# Edits to a minibinder against a hemerythrin domain-containing protein

The target is a hemerythrin domain-containing protein from a Betaproteobacteria bacterium.

Target sequence: MAKAKAKRKPKTPDAIELLRKDHAAVKQAFKQFERAKYKDANAMREFVATICNDLTMHTKVEEEIFYPAVRAKIKDDDVMNEALVEHNSAKTLIAEIGKLQGDDPMLKPSVTVLAEYVQHHVREEEREIMPKAKRLKLDLAGLAEQMLRRKEELKGSI

Starting binder sequence: QPPFTEKEELLFELVILAYKQAKKYKAPPEHLQQLIDKLFKLQGIEDKEAFFSHSRMREAVEKVLQ

Structure prediction before any mutation:
Amino acid sequence: MAKAKAKRKPKTPDAIELLRKDHAAVKQAFKQFERAKYKDANAMREFVATICNDLTMHTKVEEEIFYPAVRAKIKDDDVMNEALVEHNSAKTLIAEIGKLQGDDPMLKPSVTVLAEYVQHHVREEEREIMPKAKRLKLDLAGLAEQMLRRKEELKGSI
Amino acid sequence: QPPFTEKEELLFELVILAYKQAKKYKAPPEHLQQLIDKLFKLQGIEDKEAFFSHSRMREAVEKVLQ
Repeated sequence: MAKAKAKRKPKTPDAIELLRKDHAAVKQAFKQFERAKYKDANAMREFVATICNDLTMHTKVEEEIFYPAVRAKIKDDDVMNEALVEHNSAKTLIAEIGKLQGDDPMLKPSVTVLAEYVQHHVREEEREIMPKAKRLKLDLAGLAEQMLRRKEELKGSI
Repeated sequence: QPPFTEKEELLFELVILAYKQAKKYKAPPEHLQQLIDKLFKLQGIEDKEAFFSHSRMREAVEKVLQ
């Protein structure tokens, strides 16, 4: 029999590709924060707010859609529970940063600590969760569509 | 002294980073301490005195503070 014709790839990237793109974007945003010359303290605060809002949206989408789908099949509650603890820690740091004015001498130290914590979480997720999730035969394209829809909803409320 | 657990290793990195950044930006010591206290709580490490008494931690803090 002739080989089956290759299927056209979905227009939507799969769920893991979406999450990796978010991780790269956040890493780049933290680098830009460190390097940027800000017009004033308000401009710096607004850039920080953008990073924190993007992180909040990313974690909500993971918690509502990606993590439940993975948890249902992975047989490793400990790794999923640790990821949620790390999400809670990041949310706590984001909340503390939200209390700081743009000219507060603690703003840059606090954002830098958040950045290191987030990079730690990202490394662990990409090392410990994503390879296992790829082997679980999840509907990664369907999850990506759900995640994109949820992101659009959250942009209106964040 | 027992070696740091994984959570203690992360806490070590975050605390040293906080000291370096607070020195760089001249953050008030009491505000730096509030951030450090939060980091301990988030990592579930209650015994701050034991953590700061560890030789690795003491040496690293001294190095940052010169």

All structures and binding outcomes here are computed predictions, with no experimental measurement behind them.

## Ala22Val

The first mutant enlarges Ala22, in the binder's first helix, which only grazes target Pro109. It scores far below the starting design, which remains the incumbent. Val22 lies against target Met106 and Pro109, while binder Leu17 gains target Val113 and binder Lys38 loses target Thr92. The branched side chain may be too bulky here, shifting the fit elsewhere.

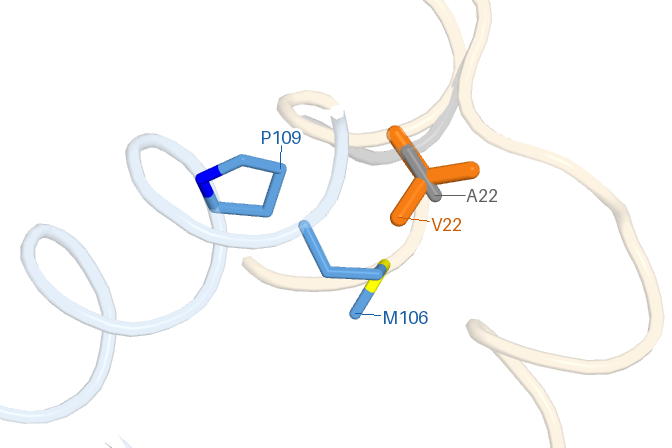
Ala22Val, with the old side chain in gray, the new one in orange, and target Met106 and Pro109 in blue. In every panel, a dashed line is a polar contact in that particular model; the text follows the consensus of the predictions, so the two can differ.

## Leu10Lys

Binder Leu10, in the first helix, rests against target Tyr117 and His120. With lysine in its place, predicted affinity falls sharply, and the binder can no longer be positioned reliably. A charged group probably suits these aromatic rings less well than a nonpolar side chain does.

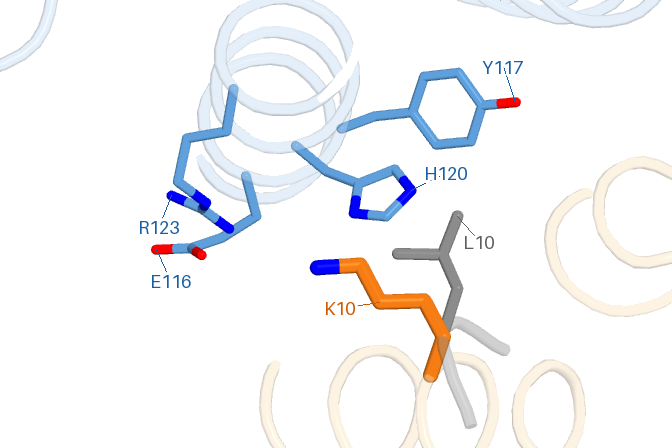
Leu10Lys beside target Glu116, Tyr117, His120 and Arg123.

## Leu35Glu

This edit puts an acid in the binder's second helix, where Leu35 touches target Met106. The mutant scores far below the incumbent. Its modelled complex is too uncertain to assign contacts, but burying a carboxylate beside methionine would likely cost hydration without supplying a compensating charge.

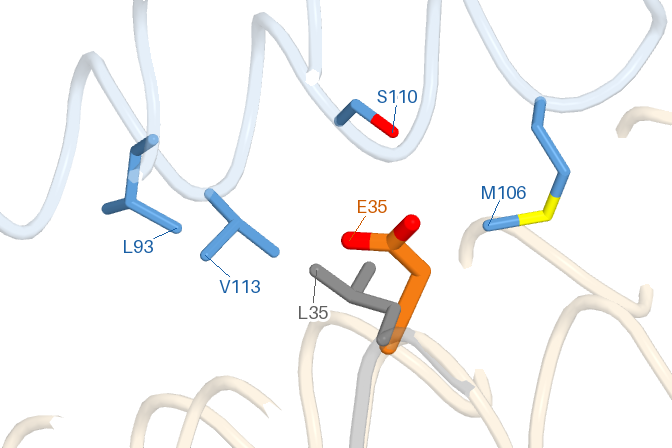
Leu35Glu laid onto the incumbent's pose, with target Leu93, Met106, Ser110 and Val113.

## Leu35Tyr

The same binder leucine, next to target Met106, now becomes tyrosine. Predicted affinity falls steeply, and no dependable binding arrangement emerges. Taken with the glutamate result, this suggests a snug nonpolar site that accepts neither a charge nor a large ring with a polar tip.

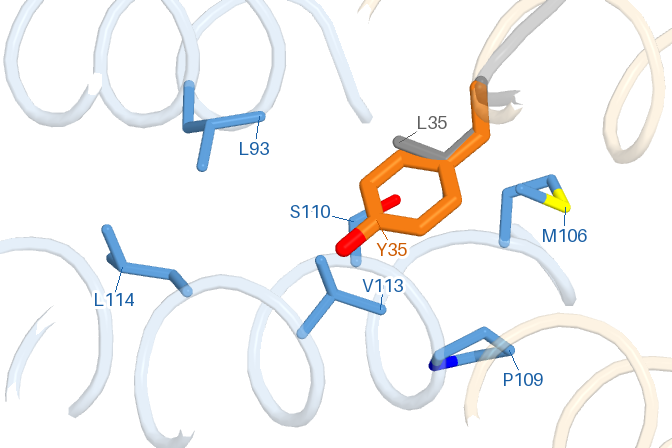
Leu35Tyr superimposed on the incumbent's pose, among target Leu93, Met106, Pro109, Ser110, Val113 and Leu114.

## Leu17Ser

Serine replaces binder Leu17, which reaches from the first helix to target Thr112 and Glu116. The mutant scores below the incumbent. Ser17 forms a hydrogen bond with Glu116, while binder Leu14 gains target Val113 and binder Tyr25 loses target Pro109. The new bond apparently does not repay the loss of leucine's broader packing surface.

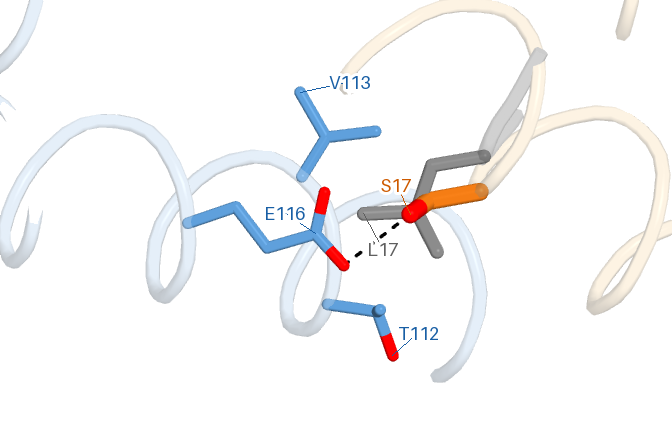
Leu17Ser with target Thr112, Val113 and Glu116.

## Pro28Ser

Pro28, in the loop after the binder's first helix, leans on target Pro105. Changing it to serine brings a large fall in predicted affinity and leaves the binder's placement uncertain. Proline restricts the backbone, so the edit may loosen the loop as well as remove a nonpolar contact.

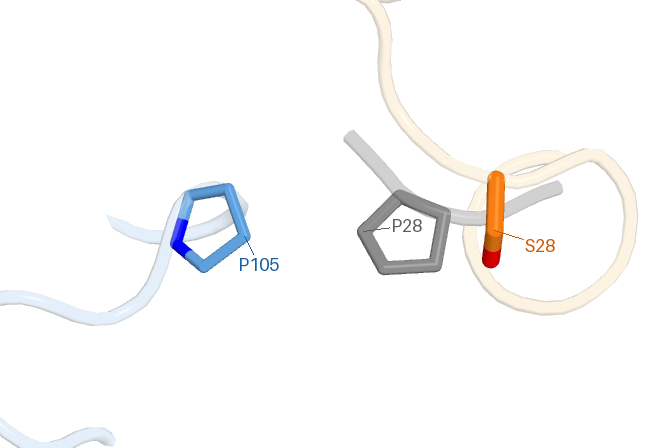
Pro28Ser next to target Pro105.

## Glu13Arg

This edit reverses the charge of binder Glu13, a first-helix residue close to the similarly negative target Glu116. Predicted affinity rises, and the mutant becomes the incumbent, so Arg13 is carried forward.

Arg13 forms a salt bridge with Glu116. It also sits near the positive target Arg123, and binder Tyr25 loses its contact with target Pro109. Turning a repulsion into an attraction seems to outweigh both drawbacks.

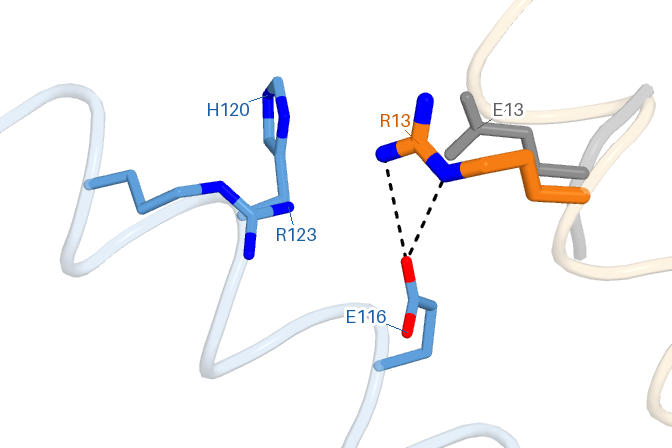
Glu13Arg with target Glu116, His120 and Arg123.

## Leu42Tyr

Binder Leu42, in the second helix, touches target Ser89, Thr92 and Leu93. The tyrosine mutant scores far below the incumbent. Tyr42 keeps Ser89 and Thr92 but misses Leu93. Binder Lys38 also loses Thr92, although binder Tyr25 regains target Pro109. The ring may be too large to settle where leucine fits.

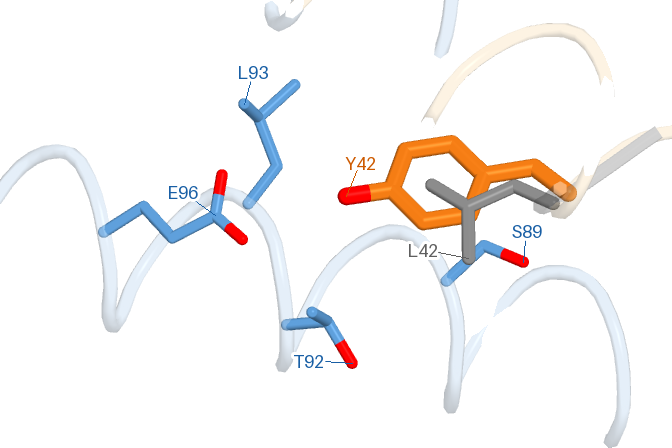
Leu42Tyr beside target Ser89, Thr92, Leu93 and Glu96.

## Tyr25Ile

At the end of the binder's first helix, Tyr25 lies against target Lys108. Predicted affinity falls sharply when it becomes isoleucine, and the model offers no trustworthy bound position. A short, branched, wholly nonpolar side chain may be a poor neighbour for the lysine, lacking both the reach and the polar end of tyrosine.

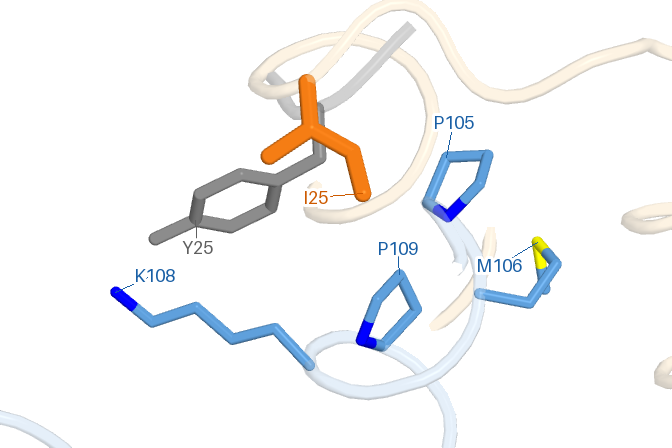
Tyr25Ile with target Pro105, Met106, Lys108 and Pro109.

## Leu10Gln

Glutamine, polar but uncharged, replaces binder Leu10 against target Tyr117 and His120. This mutant scores far below the incumbent. Gln10 touches the same rings and binder Tyr25 regains target Pro109, so the contacts alone do not explain the loss. Together with the lysine result, it suggests that polarity is costly here even without charge.

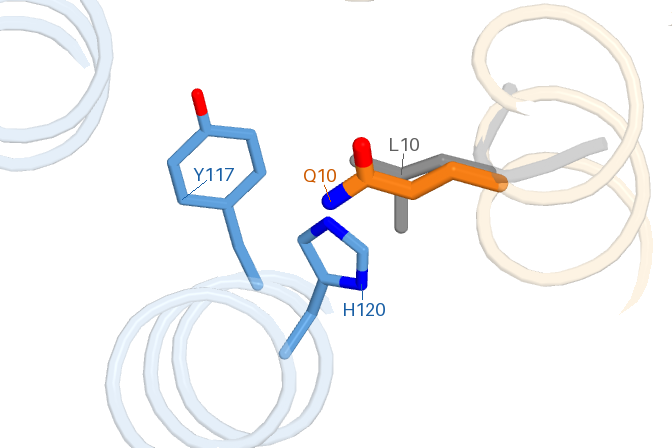
Leu10Gln beside target Tyr117 and His120.

## Ala18Lys

Binder Ala18, in the first helix, makes only faint contact with target Pro109 and Val113. Substituting lysine causes a steep fall in predicted affinity, with the complex left poorly defined. The alanine probably faces a gap too narrow and nonpolar for a long, charged side chain.

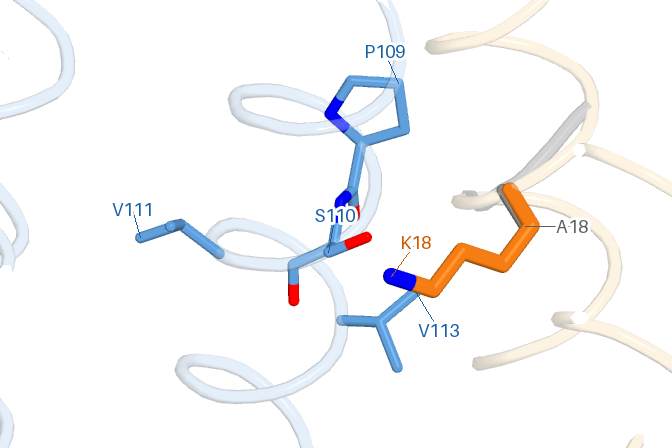
Ala18Lys laid onto the incumbent's pose, with target Pro109, Ser110, Val111 and Val113.

## Lys26Glu

This charge reversal affects the binder's loop, where Lys26 just brushes target Pro105. Predicted affinity is essentially unchanged, and the incumbent stays. Glu26 has the same marginal contact, which suggests that the side chain is too peripheral for its charge to matter much.

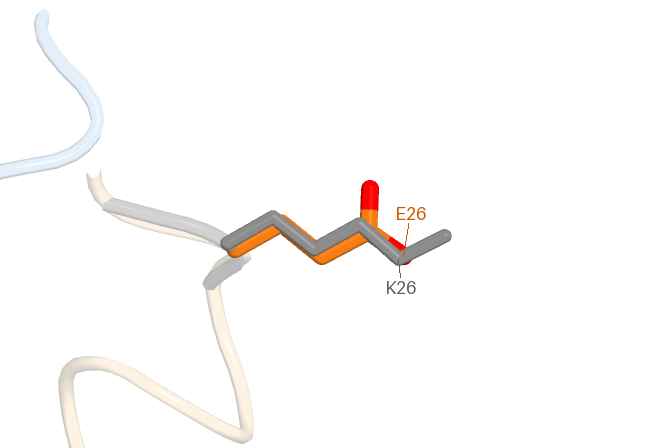
Lys26Glu, with no target residue near enough to be drawn.

## Lys38Gly

Binder Lys38, in the second helix, lies along target Thr92 and Glu96 and forms a salt bridge with the latter. The glycine mutant scores about level with the incumbent and is not adopted. Gly38 makes no lasting target contact, but binder Gln21 gains a hydrogen bond to target Thr112 and binder Tyr25 regains target Pro109. These gains may offset the loss, or the salt bridge may contribute little.

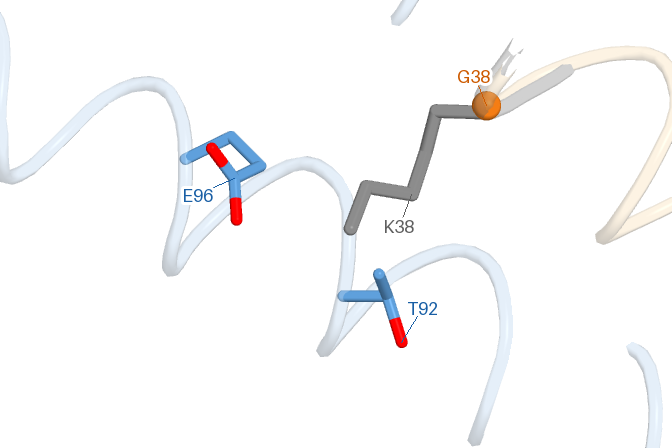
Lys38Gly with target Thr92 and Glu96.

## Leu42Thr

Threonine takes the place of binder Leu42 against target Ser89, Thr92 and Leu93. Predicted affinity holds roughly steady, and leucine is retained. Thr42 touches only Ser89, with which it shares a backbone hydrogen bond. Binder Leu17 and Tyr25 gain target Val113 and Pro109, respectively, while binder Lys38 loses Thr92. The site seems to tolerate a smaller residue much better than the bulkier tyrosine.

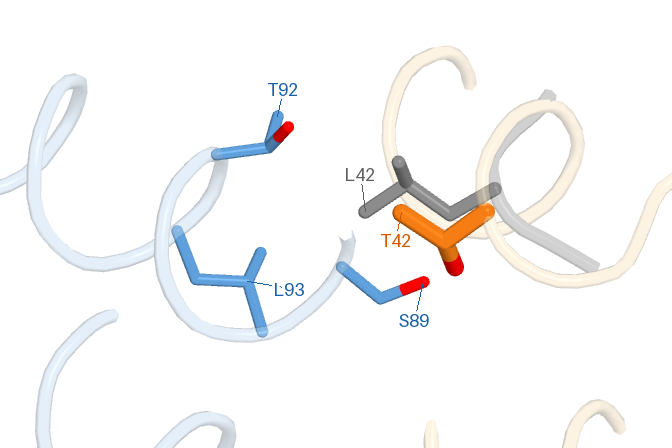
Leu42Thr beside target Ser89, Thr92 and Leu93.

## Leu14Tyr

Binder Leu14, in the first helix, sits against target Glu116 and Tyr117. With tyrosine here, the mutant scores far below the incumbent. Tyr14 keeps both partners, but target Tyr117 loses binder Leu10 while gaining contact with binder Leu39 and a hydrogen bond with binder Gln43. The added bulk appears to rearrange the packing around that target ring unfavorably.

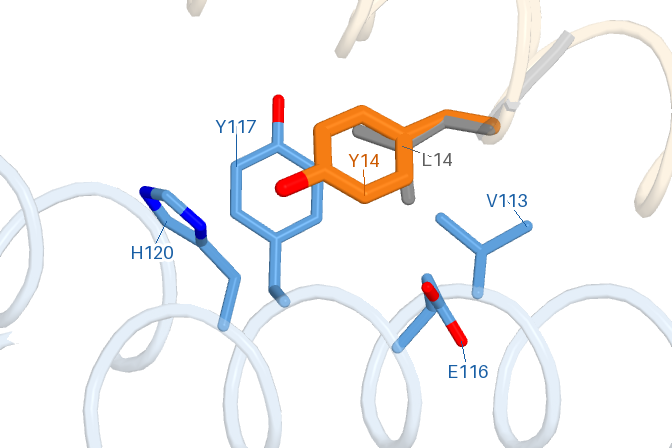
Leu14Tyr among target Val113, Glu116, Tyr117 and His120.

## Ala22Val alongside Arg13

Valine again replaces binder Ala22, which lightly touches target Pro109, this time in a binder carrying Arg13. Predicted affinity falls by a wide margin. Val22 meets target Met106 and Pro109 as before, and binder Tyr25 regains Pro109. The same outcome in both backgrounds supports the idea that the extra contact reflects crowding.

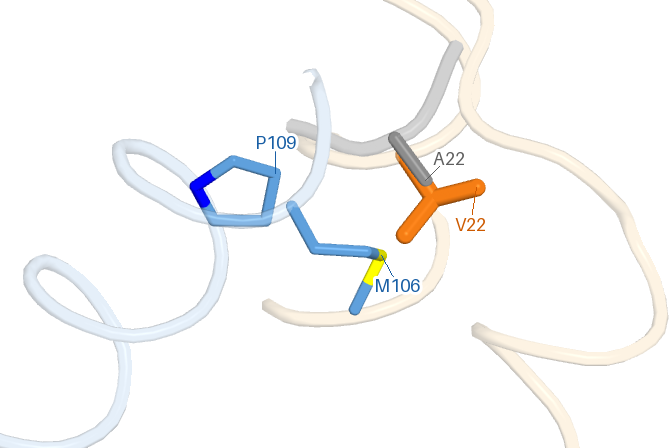
Ala22Val with target Met106 and Pro109.

## Gln21Met

Binder Gln21, in the first helix, rests on target Pro109 and Thr112. A methionine there scores about the same, so the incumbent is kept. Met21 preserves both contacts, and binder Tyr25 again reaches Pro109. The two side chains are similar in length, and shape may count for more than polarity at this position.

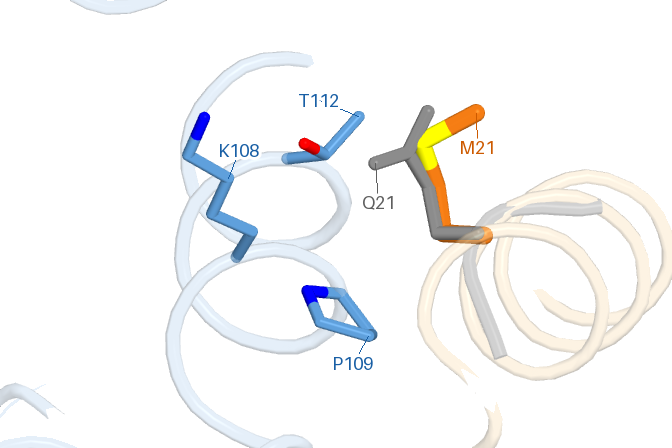
Gln21Met beside target Lys108, Pro109 and Thr112.

## Tyr25Glu

Glutamate replaces binder Tyr25, whose partner in the incumbent is target Lys108. The mutant scores above the incumbent and succeeds it, carrying Glu25 forward with Arg13.

Glu25 contacts target Pro105, Lys108 and Pro109. No salt bridge is modelled, although general attraction to the lysine may help. A preference for an extended side chain with a polar, ideally negative, end would account for glutamate, tyrosine and isoleucine alike.

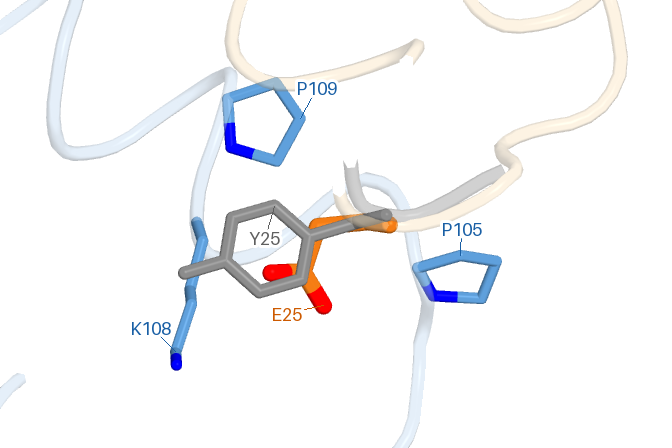
Tyr25Glu with target Pro105, Lys108 and Pro109.

## Leu10Val

This edit shortens binder Leu10, the neighbour of target Tyr117 and His120, to valine. Predicted affinity hardly moves, and the incumbent keeps leucine. Val10 still touches both rings. Set against lysine and glutamine, this implies that nonpolar character matters more here than exact size.

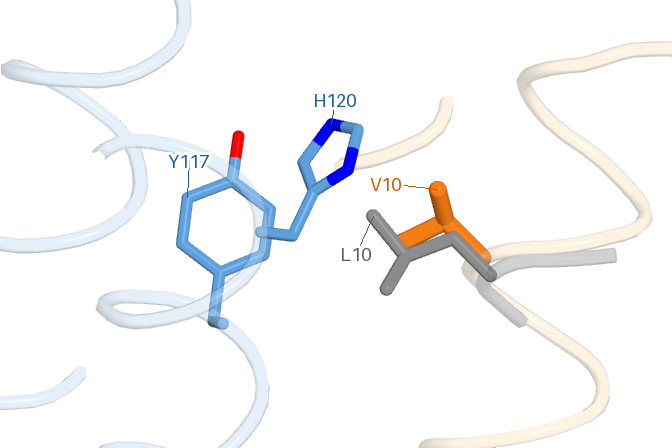
Leu10Val beside target Tyr117 and His120.

## The design with Glu13Arg and Tyr25Glu

The best design overall combines Glu13Arg and Tyr25Glu. It scores far above the starting binder, and its interface is predicted with confidence.

Final binder sequence: QPPFTEKEELLFRLVILAYKQAKKEKAPPEHLQQLIDKLFKLQGIEDKEAFFSHSRMREAVEKVLQ

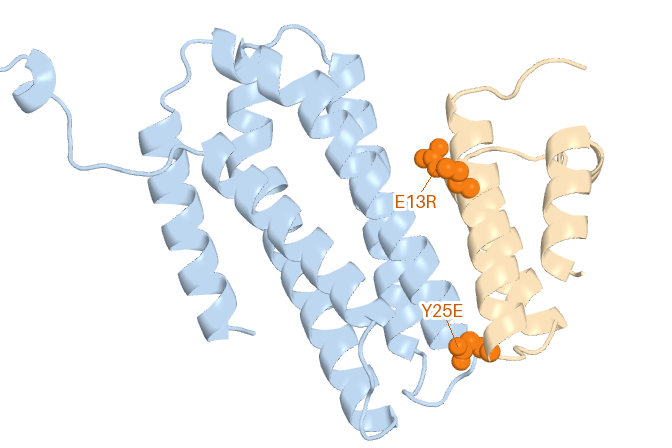
The whole final complex, with the target in pale blue, the binder in pale orange, and the Glu13Arg and Tyr25Glu side chains as orange spheres.

## What the predictions favor against this target

The predictions favor an aliphatic binder face. Binder Leu10, Leu14 and Leu17 cover the target helix from Thr112 to His120, while binder Leu35 meets target Met106 and binder Leu42 meets target Ser89, Thr92 and Leu93. Valine is tolerated at binder position 10 and threonine at 42. Alanine is preferred at 18 and 22, probably for lack of room, and proline at 28, perhaps to shape the loop.

Around this face, the predicted gains come from charges that complement the target: binder Arg13 opposite Glu116, and binder Glu25 beside Lys108. Binder positions 21, 26 and 38 each accept the one substitution tried, even though glycine at 38 removes a salt bridge. Binder Lys7 forms a salt bridge with target Glu82, and binder Ala27, His31 and Leu39 also make contact, but their importance is untested.

The binder edits to avoid, by these predictions, are polar or charged residues at 10, 17 and 35, tyrosine at 14, 35 and 42, larger side chains at 18 and 22, isoleucine at 25 and serine at 28.